Minibinder design against transcription elongation factor GreAB

The target was transcription elongation factor GreAB from Bacteroidota, possibly a single domain of it.

Target sequence: MKPVISNSDYTTLKSLIVNCPQHLKTKEIGQLMDELNKAEVVTDKKLGNDVIKINSLFEAEDMSSKKKWKLMLTLPGEANLKEQKISVFSPLGVALIGFKKGMTIQWALPGGMKKIRIVDVVNE

Starting binder: GEEEEEDDPEEAERYYERFIFLYNVAGNDPEAIREMRRILRILRRRSRRAWRILLRMFNERYGPQ

Predicted structure:
């Protein structure tokens, strides 16, 4: 399954990755580049209002613990975990960008399979 | 009280889950990384099994090359 990314977010993310100093590039930044290369890129008007994008407010549920979080996906310089703002370059940010309400994203961790469900997305 | 360190498996589980969340949101955020280290110190005393799992994850991402 591939993410659906707006043209403006695609341009922004590519620029941020290209301009990221090499010593600050993480595995997650490389994964985001790979995801962008596979992404369906659409105009801003064609992106559904239920798709997570830069500056989305969303609610996510950890399917194993049933814990829910309300988070905002932000640019790296705007991240502030005390304000529930996570970077698009974070592992969770990379996993969720371009996916929509109702989708479940999963990956393997040493403690077991981790599944996160996108419960709600609010875009302005 | 006197149960907090050895007889509170629910607290150890809460720390484990807090760590997993931070692991997935931290990136290079130094405050989040510092909190993960704090959780590792706590779990070393409270759940050696959880501590070993999380330490391996932490070192794979943030440990020496």
């Amino acid at each position: 399954m591939k993410p659906v990314i707006s043209n403006s977010d695609y341009t922004t993310l590519k620029s941020l990755i290209v301009n990221c100093p090499q010593h600050l590039k993480t595995k997650e930044i490389g994964q985001l580049m790979d995801e962008l290369n596979k992404a369906e890129v659409v105009t801003d008007k064609k992106l559904g209002n239920d798709v997570i994008k830069i500056n989305s407010l969303f609610e996510a549920e950890d399917m194993s613990s049933k814990k829910k979080w309300k988070l905002m996906l932000t640019l790296p310089g705007e991240a502030n975990l005390k304000e529930q703002k996570i970077s698009v370059f974070s592992p969770l940010g990379v996993a969720l960008i371009g996916f929509k309400k109702g989708m479940t994203i999963q990956w393997a961790l040493p403690g077991g399979m981790k599944k996160i469900r996108i419960v709600d997305v609010v875009n302005e | 009280g006197e149960e907090e360190e050895e007889d509170d498996p629910e607290e150890a589980e809460r720390y484990y889950e807090r760590f997993i969340f931070l692991y997935n949101v931290a990136g290079n955020d130094p405050e989040a990384i510092r909190e993960m280290r704090r959780i590792l110190r706590i779990l070393r005393r409270r759940s050696r099994r959880a501590w070993r799992i999380l330490l391996r994850m932490f070192n794979e991402r943030y440990g020496p090359q």

All structures and outcomes here were computed, and none was tested experimentally.

Step 1 introduced Phe21Met + Glu31Gln, in the binder's first and second helices, and predicted affinity decreased. The mutations removed an aromatic ring and a negative charge, but neither this variant nor the starting design docked convincingly, so no contact explained the difference. The starting design remained the current lead.

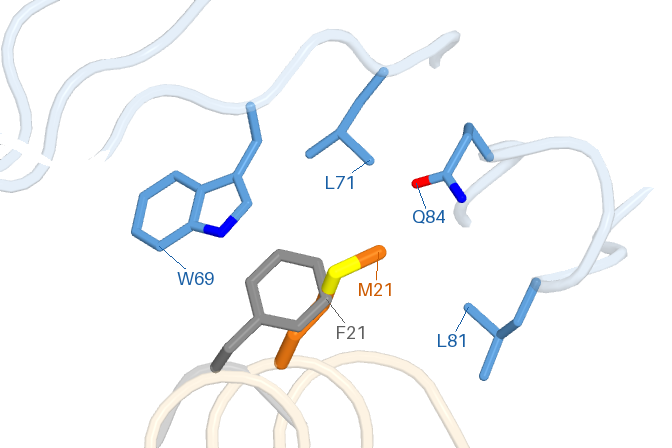
Phe21Met near target Trp69 and Leu81, with the old side chain in gray, the new one in orange and target residues in blue. In every panel, a dashed line is a polar contact in that particular model; the text follows the consensus of the predictions, so the two can differ.

In step 2, Ala32Pro + Met57Phe + Arg61Gln raised predicted affinity sharply. A well-defined complex appeared, with Pro32 in the second helix resting against the target's Leu81. From the third helix, Phe57 packed against target Pro110, while Gln61 lay against target Thr26 and hydrogen-bonded to Glu28. Rigid proline may also have steadied the start of its helix, though no mutation could be credited alone. This became the current lead.

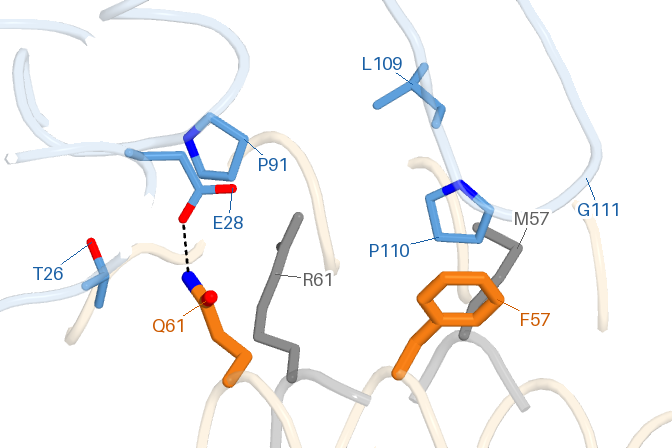
Arg61Gln and Met57Phe with target Thr26, Glu28 and Pro110.

Gly27Ala + Glu31Asp, in step 3, was predicted to diminish binding. In the loop after the binder's first helix, Ala27 packed against target Ser90, which glycine had only grazed. The shorter Asp31, however, lost the salt bridge to target Lys82. Either that loss or a less flexible loop could have been responsible, and both mutations were dropped.

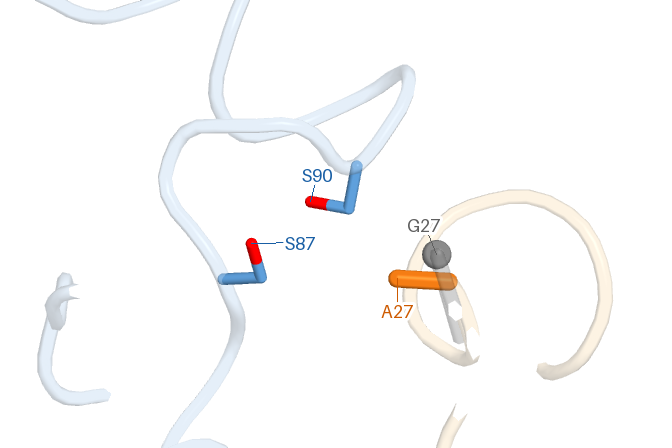
Gly27Ala beside target Ser87 and Ser90.

Step 4 tried Pro32Gln + Phe57Asp, and predicted affinity fell steeply. The model could no longer place the binder reliably. Polar side chains had replaced the nonpolar ones touching target Leu81 and Pro110, and were probably poor partners for those surfaces.

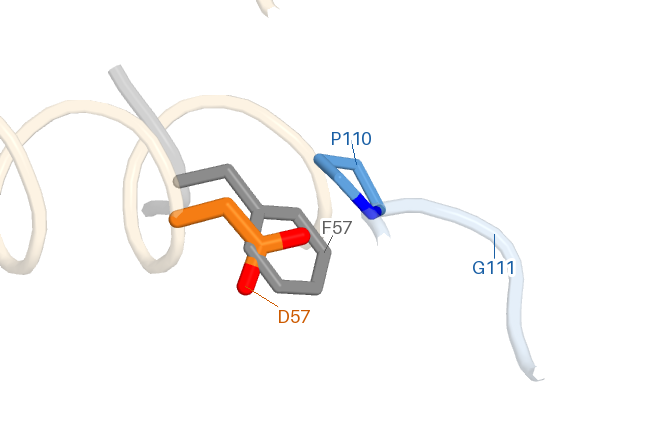
Phe57Asp with target Pro110 and Gly111.

Val25Tyr + Pro32Ile + Phe57Leu followed in step 5, with a large decrease in predicted affinity. Although the new residues were all largely hydrophobic, no dependable binding mode remained. Val25, in the binder's first helix, had fitted against target Leu81 and Ile86, where tyrosine may have been too bulky. Losing proline at 32 was another possible cause.

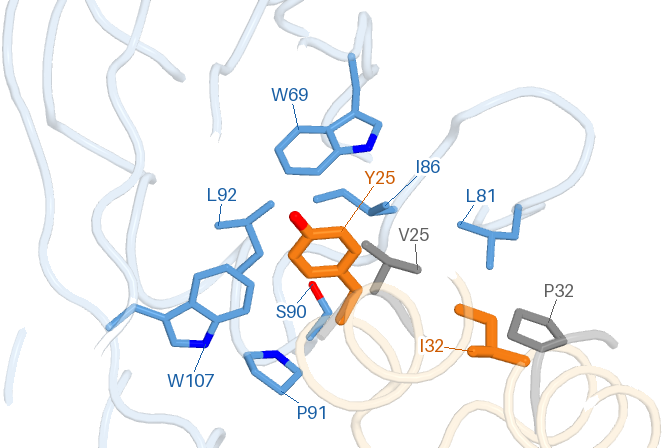
Val25Tyr and Pro32Ile near target Leu81, Ile86 and Leu92.

At step 6, Phe21Arg + Pro32Gly was predicted to diminish binding greatly. Binder Phe21 had packed against target Trp69 and Leu81, and Pro32 had also touched Leu81. Putting a charge at one position and removing the side chain at the other plausibly left this hydrophobic patch poorly covered, and the docking became uncertain.

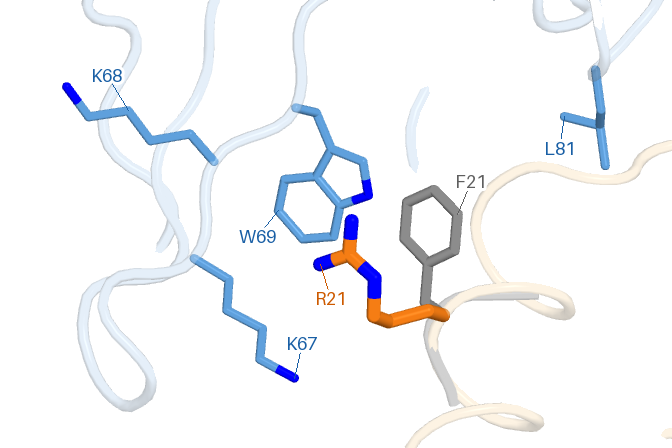
Phe21Arg near target Lys67, Trp69 and Leu81.

Step 7 made the single mutation Tyr16Lys, which was predicted to boost binding. Tyr16, in the binder's first helix, had only brushed target Gly111, and lysine made no lasting contact. Elsewhere, binder Asn24 gained a hydrogen bond to target Trp107, so the benefit may have come indirectly, through a small adjustment in fit. The variant became the current lead.

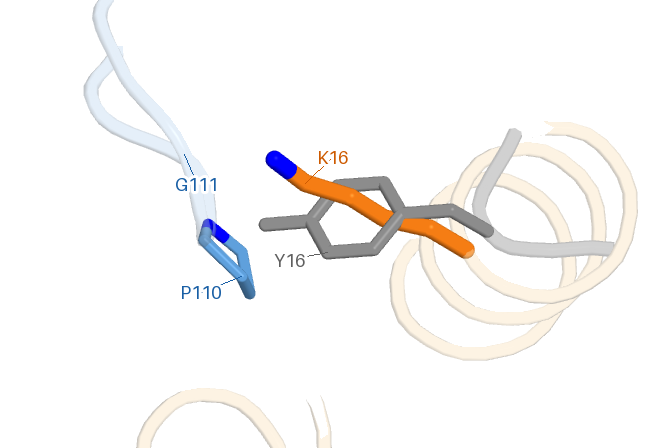
Tyr16Lys with target Pro110 and Gly111.

With Gly27Glu + Asp29Glu + Glu60Leu in step 8, predicted affinity dropped heavily and the binder had no reliable placement. Binder Gly27 had skimmed target Phe89, Ser90 and Pro91, its loop neighbor Asp29 had rested on target Ala79, and Glu60 in the third helix had grazed target Lys27. A charge so close to the target at 27 may have been unfavorable, but it was not tested alone.

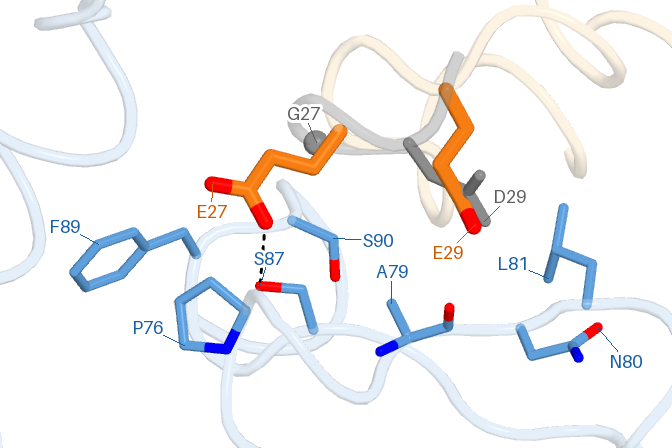
Gly27Glu and Asp29Glu near target Ala79, Phe89 and Ser90.

Step 9, Pro9Glu + Ile20Gln + Gln61Arg, lowered predicted affinity substantially. Binder position 9 stayed clear of the target. Gln20, in the first helix, replaced a light touch on target Leu109 and Pro110 with a hydrogen bond to the Pro110 backbone. Arg61 formed a salt bridge with target Glu28 but gave up the packing on Thr26. These reasonable-looking contacts did not explain so large a decline.

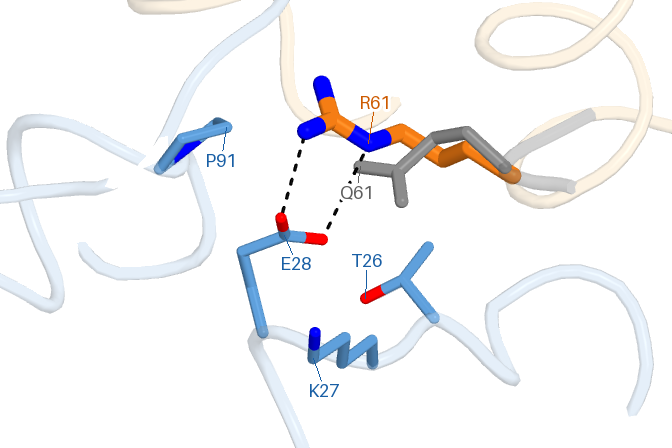
Gln61Arg with target Thr26, Lys27 and Glu28.

Phe21Met + Asn24Tyr + Gly27Tyr, in step 10, left predicted affinity about unchanged. Met21 kept contact with target Trp69 but lost Leu81. In the first helix, Tyr24 exchanged the hydrogen bond to target Trp107 for packing against Trp69, Trp107, Leu109 and Ile116, keeping its backbone hydrogen bond to Leu92. Tyr27 hydrogen-bonded to the backbone of target Leu24 and lay against residues including Ile29 and Phe89. The binder shifted, losing contacts from its Asp29 to target Ala79 and its Gln61 to target Thr26. Gains and losses may have canceled out, and the current lead was kept.

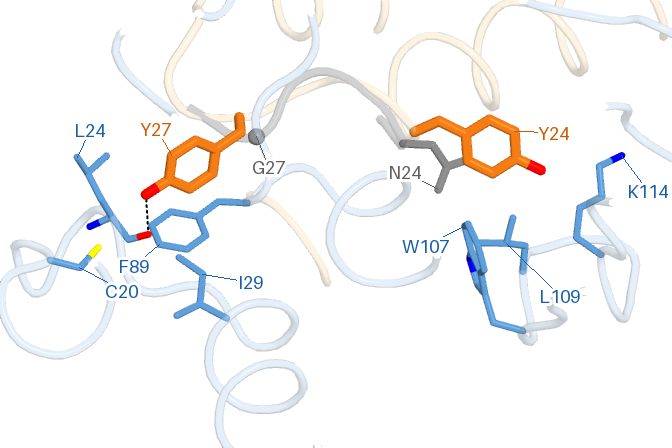
Asn24Tyr and Gly27Tyr among target Leu24, Phe89, Trp107 and Leu109.

In step 11, Ile20Gln + Val25Ala + Gln61Arg was predicted to diminish binding severely, and no convincing complex formed. Alanine was probably too small to fill the binder's Val25 site against target Leu81 and Ile86. However, the other two mutations had also been part of the decline in step 9, so the cause remained open.

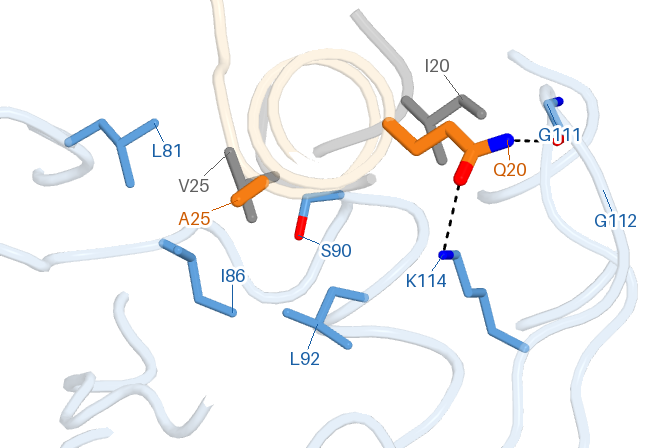
Val25Ala and Ile20Gln with target Leu81, Ile86 and Gly111.

Step 12 paired Phe21Met + Leu22His, for a large loss of predicted affinity. Phe21 had packed on target Trp69 and Leu81, while Leu22 had just reached Leu81, and without them the docking was unresolved. Since Met21 had been accommodated in step 10, the more polar histidine may have been at fault, or methionine may have needed the tyrosines present there.

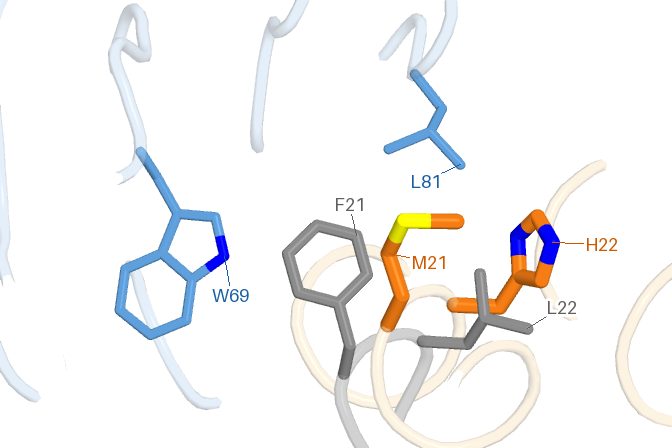
Phe21Met and Leu22His beside target Trp69 and Leu81.

Tyr23Arg + Val25Ala + Gly27Glu, at step 13, also cut predicted affinity sharply and left the binder without a settled position. Tyr23, in its first helix, had leaned on target Pro110. Trading that ring for a charge while shrinking Val25 probably weakened the nonpolar face, though Ala25 and Glu27 had each appeared in earlier declines.

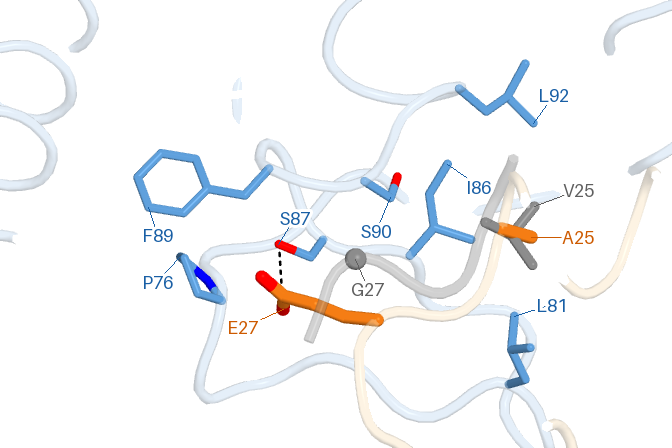
Val25Ala and Gly27Glu near target Leu81, Ile86, Phe89 and Ser90.

Step 14 introduced Asn24Met + Phe57Met and was predicted to boost binding strongly. Met24 gave up asparagine's hydrogen bond to target Trp107 and its contact with Leu109. It packed instead against Trp69, Trp107 and Lys114, preserving the backbone hydrogen bond to Leu92. A flexible, nonpolar side chain plausibly suited this tryptophan-lined site. Met57, the starting residue restored, touched target Gly111 as well as Pro110, and binder Tyr23 moved from Pro110 to Leu109. Packing on target Ala79 and Thr26 was lost. Both mutations entered the current lead, their separate contributions unknown.

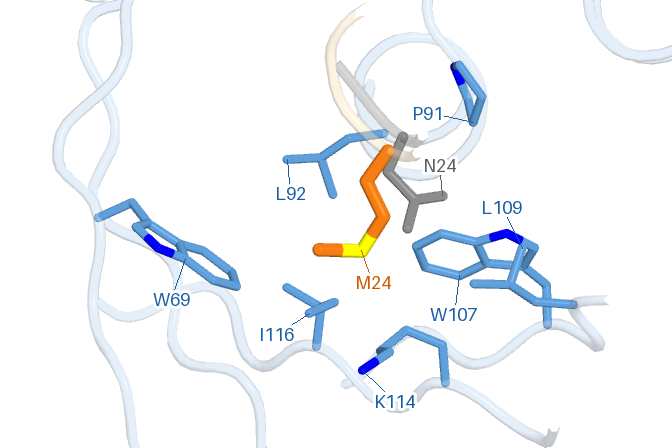
Asn24Met with target Trp69, Leu92, Trp107 and Lys114.

Gly1Asn + Lys16Tyr + Glu31Gly, in step 15, made little difference to predicted affinity. The binder's first residue stayed away from the target, and Tyr16 again brushed target Gly111. Gly31 lost the salt bridge to target Lys82, while binder Asp29 gained a hydrogen bond to the backbone of target Leu81. The salt bridge thus seemed dispensable in this setting. The mutations were not kept.

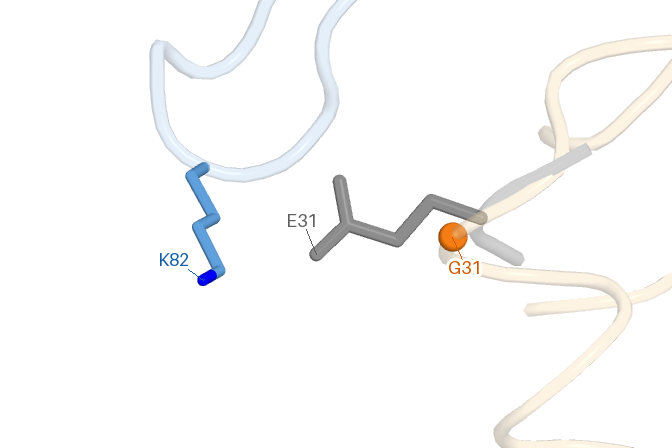
Glu31Gly with target Lys82.

In step 16, Glu4Asp left predicted affinity essentially level. It kept the negative charge in a binder loop that had no stable contact with the target before or after, and the current lead stood.

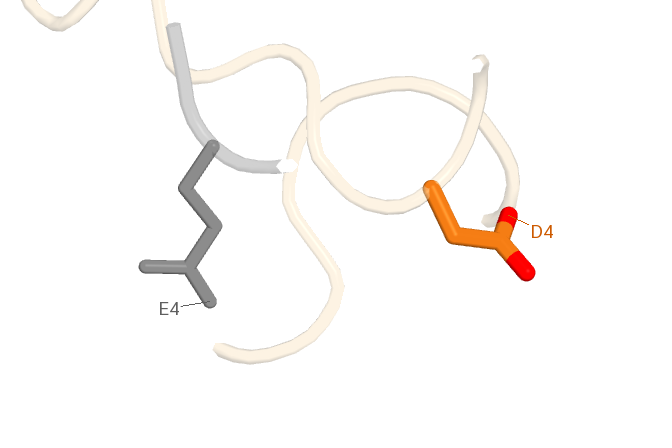
Glu4Asp, with the old binder laid onto the new pose and no target residue close enough to draw.

The best design came from step 14. It differed from the start by Tyr16Lys + Asn24Met + Ala32Pro + Arg61Gln, and had a confidently modeled interface and far higher predicted affinity.

Final binder: GEEEEEDDPEEAERYKERFIFLYMVAGNDPEPIREMRRILRILRRRSRRAWRILLRMFNEQYGPQ

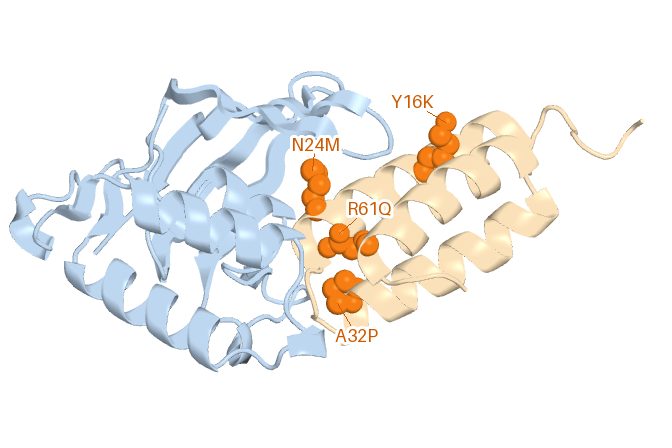
The final complex, with the target in pale blue, the binder in pale orange and side chains that differ from the start as orange spheres.

Overall, the predictions favored a nonpolar face on the binder's first helix: Phe21 against target Trp69 and Leu81, a medium-sized Val25 against Leu81 and Ile86, Tyr23 against Leu109, and Met24 against both tryptophans, with its backbone bonded to Leu92. Binder Pro32 added cover for target Leu81, and methionine or phenylalanine at 57 suited Pro110. Around these, binder Gln61 hydrogen-bonded to target Glu28 and binder Asn28 to the backbone of target Leu24. Binder Glu17 and Glu31 paired with target Lys67 and Lys82, although the latter pairing appeared optional.

The predictions disfavored variants with charges at binder positions 21, 23, 27 or 57, histidine at 22, glutamine at 20, arginine at 61, a much smaller or larger residue at 25, or a replacement for Pro32. These mutations were all made in combination, so each was a caution rather than an established rule.